User: What is the target, and where does the binder sit on it?

The target sequence is MILVDTSVWIDFLRDRDTPGTQALNRILDRDYPFGITGIIYQEILQGADSPKSLRVLVDYFATQRFYHPLDKVDTYRRAAEIYGHCRRNGVTIRSTVDCLIAQIALEHNLFLLHSDRDFQLMKGCVPELREWLND

The starting binder is NDYSSGSSRAADKLQRLMPKKIPNLKRHLAERFESIVDNAGEMSDEELAEKLDEYREALSKFIDLVKKYNQ

The predicted pose of the binder on its target:
């Protein structure tokens, strides 16, 4: 199962040709199962500049497979532990929500498709984090 | 905020992709229902009711989507 991060969705929606959007196009063309988190959903919707655009984004993304924290409390603690572990190893993750997205990917055994420096740096100190590679 | 400047173009792109999404959603909803049925004996009545309510909401959203894109 593949978790597609906001960074790839934004590039895709703007018709940018990147390794991330090439991978997403293959996922869509081959009907590979994929999903999003509530955080990713919120970030995509926040980019809408009109009620009409927001309705189309909602229609498309609200029916996606959503991956949620497995535990209402422990998932957030474990996300904080990712941040602390990286920091002790000299890596400061800029976005606290990226630690939560990474923790959700870990606990659901997902491959993360992203184009974000935070996840790139995080992989160096969290080798368990699995990335969807462009094949 | 690069995304917000292109929001209407993004919406147009997604609207063109919506008809291809419908068969995939139908399959995923069927799998979701089968999972509920397969695990029903291991759920409390409250857990089962919650899962069925979630499924009904997802199905309702799917039906609304089909109505929008079959006209």
């Amino acid at each position: 199962m593949i978790l597609v991060d906001t960074s790839v969705w934004i590039d895709f929606l703007r018709d940018r040709d990147t390794p991330g959007t090439q991978a997403l196009n293959r996922i869509l063309d081959r009907d590979y199962p994929f999903g999003i988190t509530g955080i990713i959903y919120q970030e995509i919707l926040q980019g809408a500049d009109s009620p009409k655009s927001l309705r189309v984004l909602v229609d498309y993304f609200a029916t996606q497979r959503f991956y949620h924290p497995l535990d209402k409390v422990d998932t957030y603690r474990r996300a904080a532990e990712i941040y602390g572990h990286c920091r002790r190893n000299g890596v400061t993750i800029r976005s606290t929500v990226d630690c939560l997205i990474a923790q959700i990917a870990l606990e659901h055994n997902l491959f993360l498709l992203h184009s974000d420096r935070d996840f790139q740096l995080m992989k160096g100190c969290v080798p368990e984090l699995r990335e969807w590679l462009n094949d | 905020n690069d995304y917000s400047s292109g929001s209407s173009r993004a919406a147009d792109k997604l609207q063109r992709l919506m008809p291809k999404k419908i068969p995939n959603l139908k399959r995923h909803l069927a799998e979701r229902f089968e999972s509920i049925v397969d695990n029903a004996g291991e759920m409390s009545d409250e857990e089962l009711a919650e899962k069925l309510d979630e499924y009904r909401e997802a199905l309702s959203k799917f039906i609304d989507l089909v109505k929008k894109y079959n006209q």

Advisor: The target is the ribonuclease VapC from Nitrosococcus. Its site has a hydrophobic middle, including Phe12, Leu13, Val56, Leu57 and Tyr60, bordered by the acidic Asp15, Asp31, Asp49 and Asp59. The 71-residue minibinder lays its first helix across this surface, while its second helix reaches target Asp59. Every structure and outcome here is a computed prediction, with nothing measured in a lab.

User: What happens in the first trial, with binder mutations Y3Q, L17Y and K68Q?

Advisor: This variant is predicted to bind more weakly, so the start remains the incumbent, the best design so far. In the start, binder Tyr3 rests against target Ile10, Leu13, Ile44 and Gly47, binder Leu17 meets target Phe12, and binder Lys68 forms a salt bridge with target Asp59. The variant cannot be placed reliably, and no single mutation can be blamed.

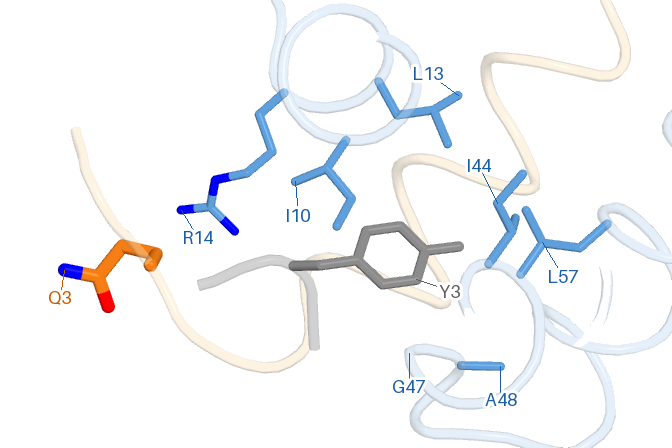
Y3Q overlaid on the earlier pose near target Ile10, Leu13 and Ile44, with the old side chain gray, the new one orange and target residues blue. The close-ups each come from a single predicted structure, whose polar contacts are dashed; a bond that most other predictions lack is treated as absent in the text.

User: What about H28Q, in the first helix?

Advisor: It is predicted to boost binding and is carried forward. Binder His28 has no stable contact, whereas Gln28 just reaches target Asp31. A flexible amide may suit that acidic edge, though so light a touch is only a partial explanation. Binder Arg32 also comes near the similarly charged target Arg65.

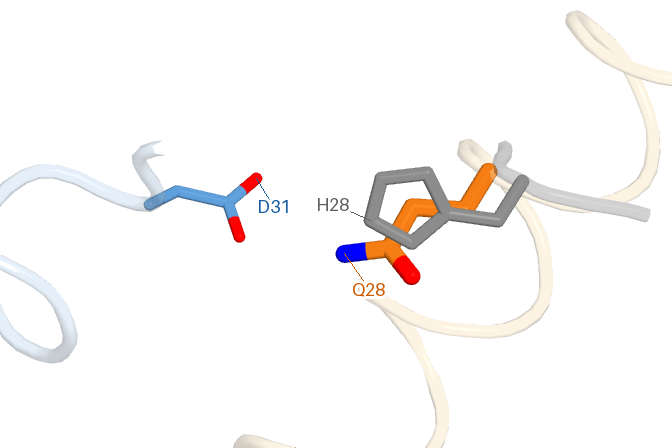
H28Q beside target Asp31.

User: How do S4K, Q28A and K68D fare?

Advisor: Together they are predicted to be harmful, and the incumbent stays. Binder position 4 loses light contact with target Gly47 and Asp49, as does position 28 with target Asp31. In the second helix, Asp68 puts a negative charge beside target Asp59 in place of a salt bridge. That repulsion is a plausible cause, but it is not tested alone.

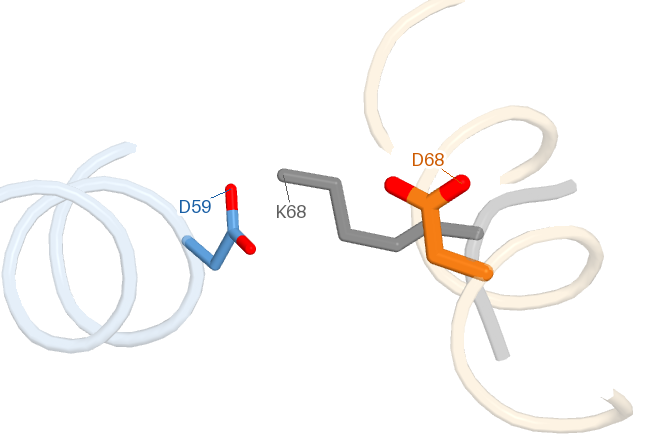
K68D beside target Asp59.

User: And K13P, L17A and R27S?

Advisor: Predicted binding is far worse. In the incumbent, Lys13 hydrogen-bonds to the backbone of target Phe12 and pairs with target Asp15, Leu17 covers target Phe12, and Arg27 pairs with target Asp31. The variant has no dependable placement. It removes two positive charges and some hydrophobic bulk, and proline may also distort the helix.

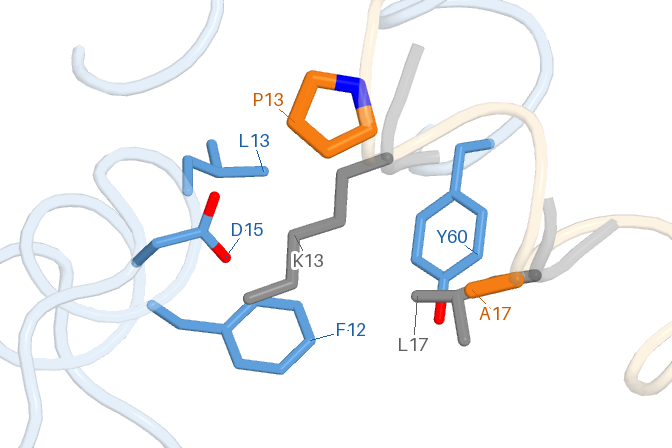
K13P and L17A overlaid on the earlier pose near target Phe12 and Asp15.

User: What do Q15L, K20L and L25T do?

Advisor: This design is predicted to bind much more tightly and becomes the incumbent. Binder Leu15 lies against target Val56 as glutamine does, probably making a better hydrophobic match. Binder position 20 shifts its light contact from target Asp29 to Leu28, while position 25 loosens against target Thr63. Binder Tyr69 gains packing and a hydrogen bond with target Asp59, which binder Met18 leaves. The credit belongs to the three mutations as a group.

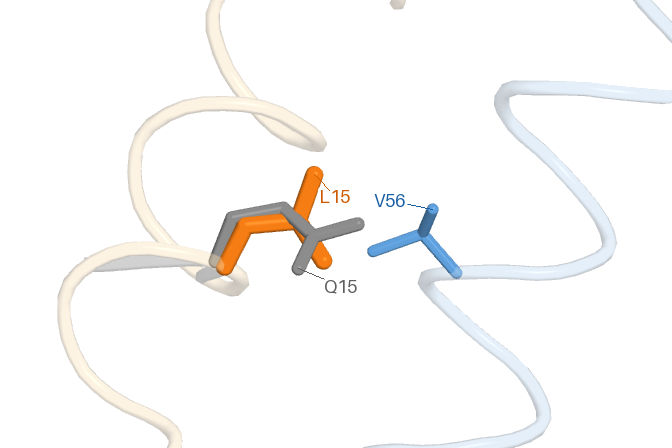
Q15L beside target Val56.

User: What follows from R32M, K61V and K68I?

Advisor: They are predicted to diminish binding sharply. Replacing binder Arg32 removes a like charge near target Arg65, and binder Lys61 only grazes target Ala62 and Thr63. However, Ile68 cannot keep the salt bridge to target Asp59, which may outweigh any relief. The new contacts are too uncertain to describe.

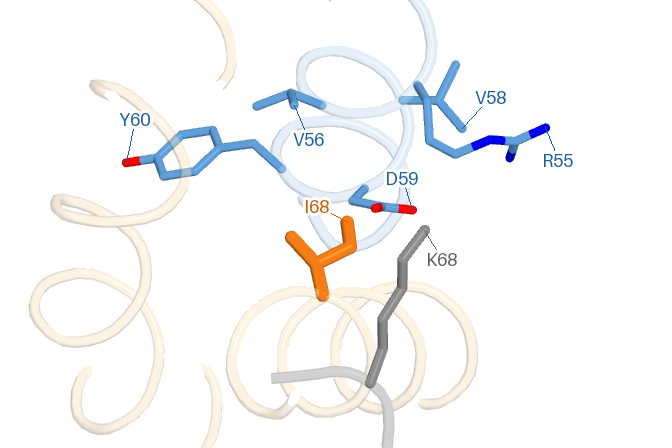
K68I overlaid on the earlier pose near target Arg55 and Asp59.

User: How about Y3E alone?

Advisor: The binder is predicted to bind worse with it. In this incumbent, Tyr3 in the opening loop only brushes target Asp49, and Glu3 finds no lasting partner. An acid near that aspartate may be unwelcome, or the aromatic ring may be missed.

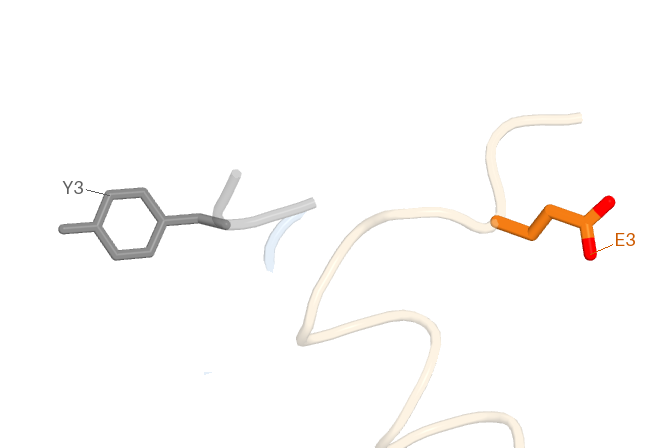
Y3E, with the old binder overlaid on the new pose.

User: What comes of R9N, K13W and L17F?

Advisor: Much weaker binding is predicted, with no trustworthy placement. Binder Arg9 skims target Asp15 and binder Lys13 pairs with it, so both positive charges there disappear. Two aromatic side chains might also crowd target Phe12.

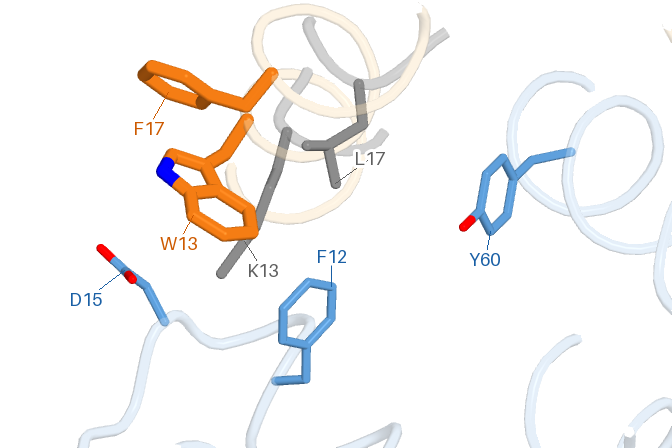
K13W and L17F near target Phe12, Asp15 and Tyr60.

User: And D2S, S7G and F33K?

Advisor: The set is predicted to be very harmful, leaving the binding position uncertain. In the incumbent, Ser7 hydrogen-bonds to target Asp49 and Ser53, while binder Asp2 and Phe33 make no consistent contact. Glycine gives up the serine hydroxyl, but replacing Phe33 with a charge could instead disturb the binder's own fold.

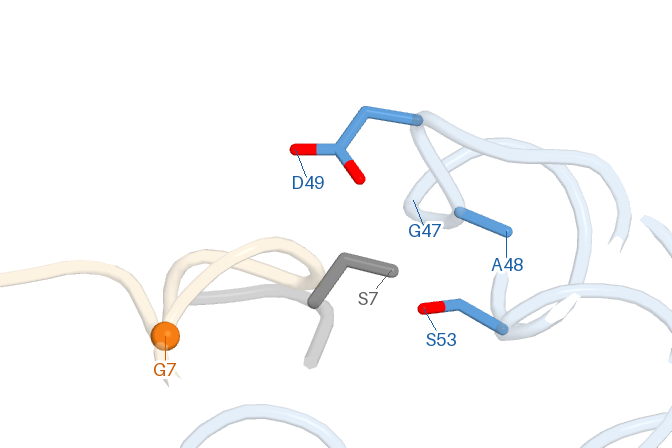
S7G overlaid on the earlier pose near target Asp49 and Ser53.

User: What is the effect of L17Q, N24F and R32K?

Advisor: This variant is predicted to bind far worse, and its contacts are unresolved. Binder position 17 turns polar where leucine meets target Phe12, and position 24 becomes a bulky ring where asparagine meets target Asp31. Both look like chemical mismatches. Binder Lys32 keeps the positive charge that lies near target Arg65 in the incumbent.

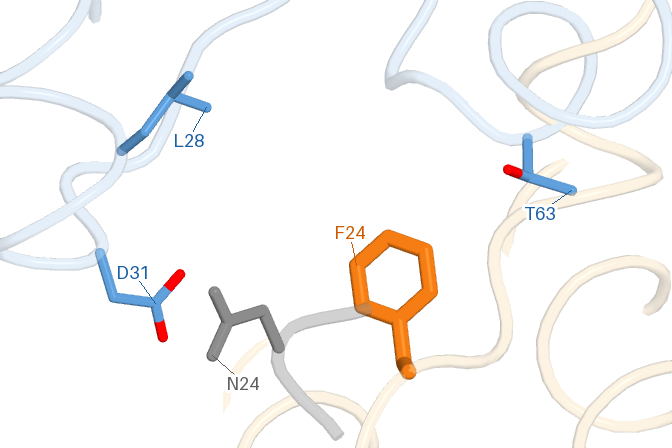
N24F overlaid on the earlier pose near target Leu28, Asp31 and Thr63.

User: How does the trial with K13I, Q28H and R32P go?

Advisor: Predicted binding falls steeply. Isoleucine cannot reproduce the salt bridge from binder Lys13 to target Asp15. Binder Gln28, which now hydrogen-bonds to target Asp31, reverts to the less favored histidine, and proline may bend the first helix. Without a reliable pose, these remain inferences.

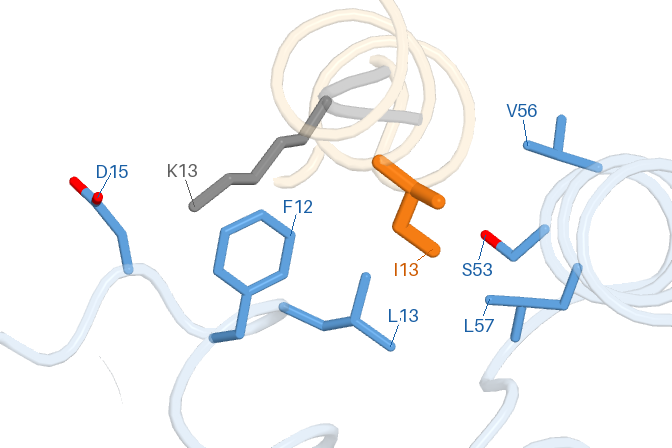
K13I near target Phe12, Leu13 and Asp15.

User: What about N24Y, R32D and L65F?

Advisor: They are predicted to diminish binding greatly, and no clear arrangement emerges. Binder Asp32 could in principle attract target Arg65. Yet binder Asn24 sits against target Asp31, and binder Leu65 against target Asp59 and Thr63, where larger rings may not fit.

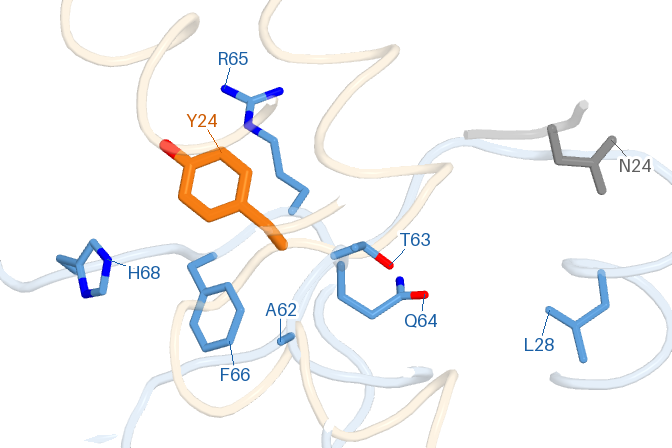
N24Y overlaid on the earlier pose near target Leu28, Gln64 and Arg65.

User: And S7I, L15Y and M18L?

Advisor: This combination is predicted to bind much more weakly. Binder Ile7 lacks the hydroxyl that bonds to target Asp49 and Ser53. The other mutations reshape the side chains lying on target Val56 and Tyr60, respectively. Shape may matter as well as hydrophobicity, though the variant's contacts are unknown.

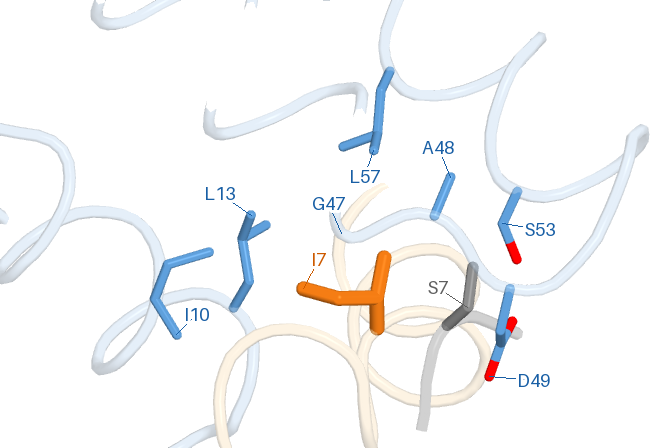
S7I near target Ala48, Asp49 and Ser53.

User: What do Y3F, L15H and F62Y bring?

Advisor: A large loss in predicted binding, with no settled pose. Binder Tyr3 and Phe62 only skim target Asp49 and Thr63, respectively. Binder Leu15 has the firmest contact, on target Val56, so polar histidine there is a reasonable but unproven suspect.

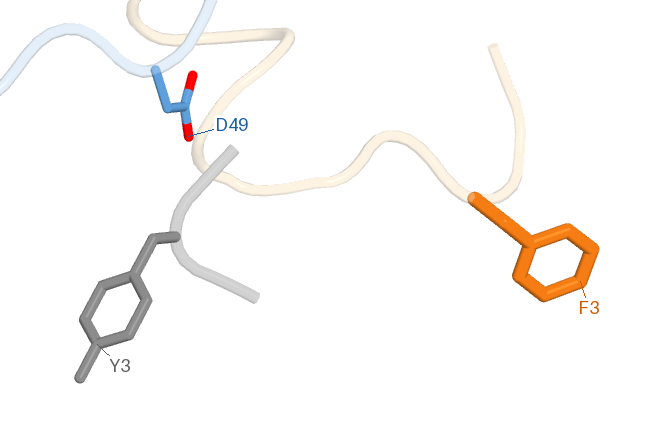
Y3F overlaid on the earlier pose near target Asp49.

User: How do S7G, P23A and N70G turn out?

Advisor: They are predicted to be helpful, giving a new incumbent. Binder Gly7 loses serine's hydrogen bonds, but the backbone of neighboring Ser8 now bonds to target Asp49. Binder Leu20 and Thr25 settle against target Leu28 and Thr63, respectively. Some contacts go, including binder Leu14 with target Phe61 and the hydrogen bond from binder Lys21 to target Thr63.

Positions 23 and 70 have no regular target contact before or after, though replacing proline may steady the first helix. Since S7G also appears in a losing trial, its companion mutations seem to make the difference.

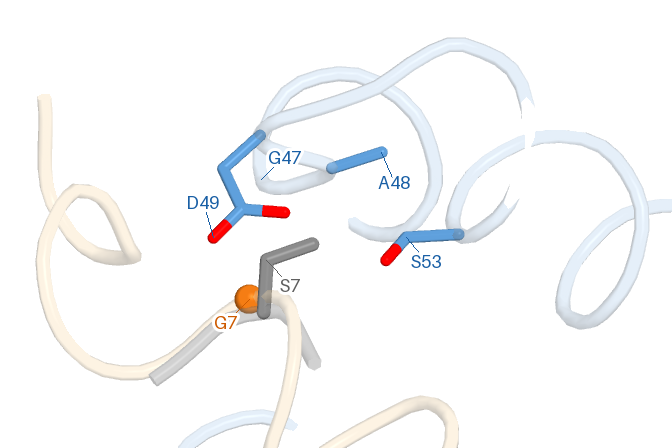
S7G near target Gly47, Asp49 and Ser53.

User: What happens with N1S, G7R and N24Y?

Advisor: The result is predicted to bind far worse, so the incumbent stands. Binder Asn1 has no steady partner, but Gly7 lies near target Gly47, Asp49 and Ser53, where arginine may be too large. Tyrosine replaces binder Asn24, which now hydrogen-bonds to the backbone of target Leu28. The variant's placement is too doubtful to show what happens at either spot.

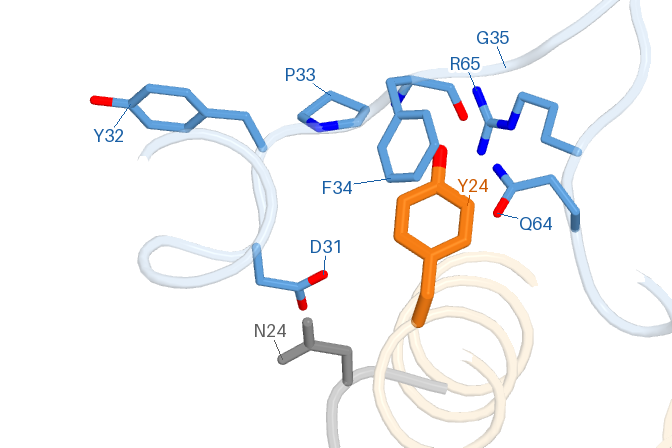
N24Y overlaid on the earlier pose near target Asp31, Tyr32 and Gln64.

User: Which design is best overall, and what does this target want?

Advisor: The best carries S7G, Q15L, K20L, P23A, L25T, H28Q and N70G. It is predicted to bind far better than the start, with a confidently modelled interface.

Its sequence is NDYSSGGSRAADKLLRLMPLKIANTKRQLAERFESIVDNAGEMSDEELAEKLDEYREALSKFIDLVKKYGQ

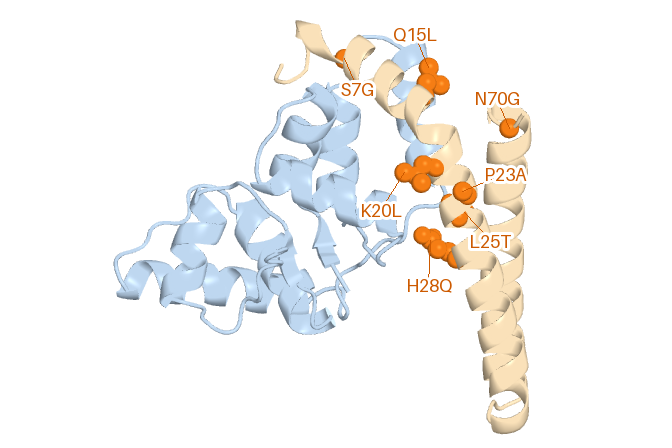
The final complex, with the target pale blue, the binder pale orange and side chains that differ from the start as orange spheres.

The predictions favor a helix with a mostly aliphatic face. Binder Ala10 and Leu14 cover target Leu13, Ala11 and Leu15 meet target Val56, Leu17 meets target Phe12, Met18 meets target Tyr60, and Leu20 meets target Leu28. From the binder's loop, aromatic Tyr3 reaches target Ile10 and Ile44.

Around that face, they favor positive charges and hydrogen-bond donors. Binder Lys13 serves target Asp15, binder Asn24, Arg27 and Gln28 gather at target Asp31, and binder Lys68 and Tyr69 engage target Asp59.

They disfavor acids at binder positions 3 and 68, bulky residues at 7 and 24, new prolines in the first helix, and replacing Lys13, Leu17 or Lys68. Only H28Q and Y3E are tested alone, so the other preferences are inferred from grouped mutations and modelled contacts.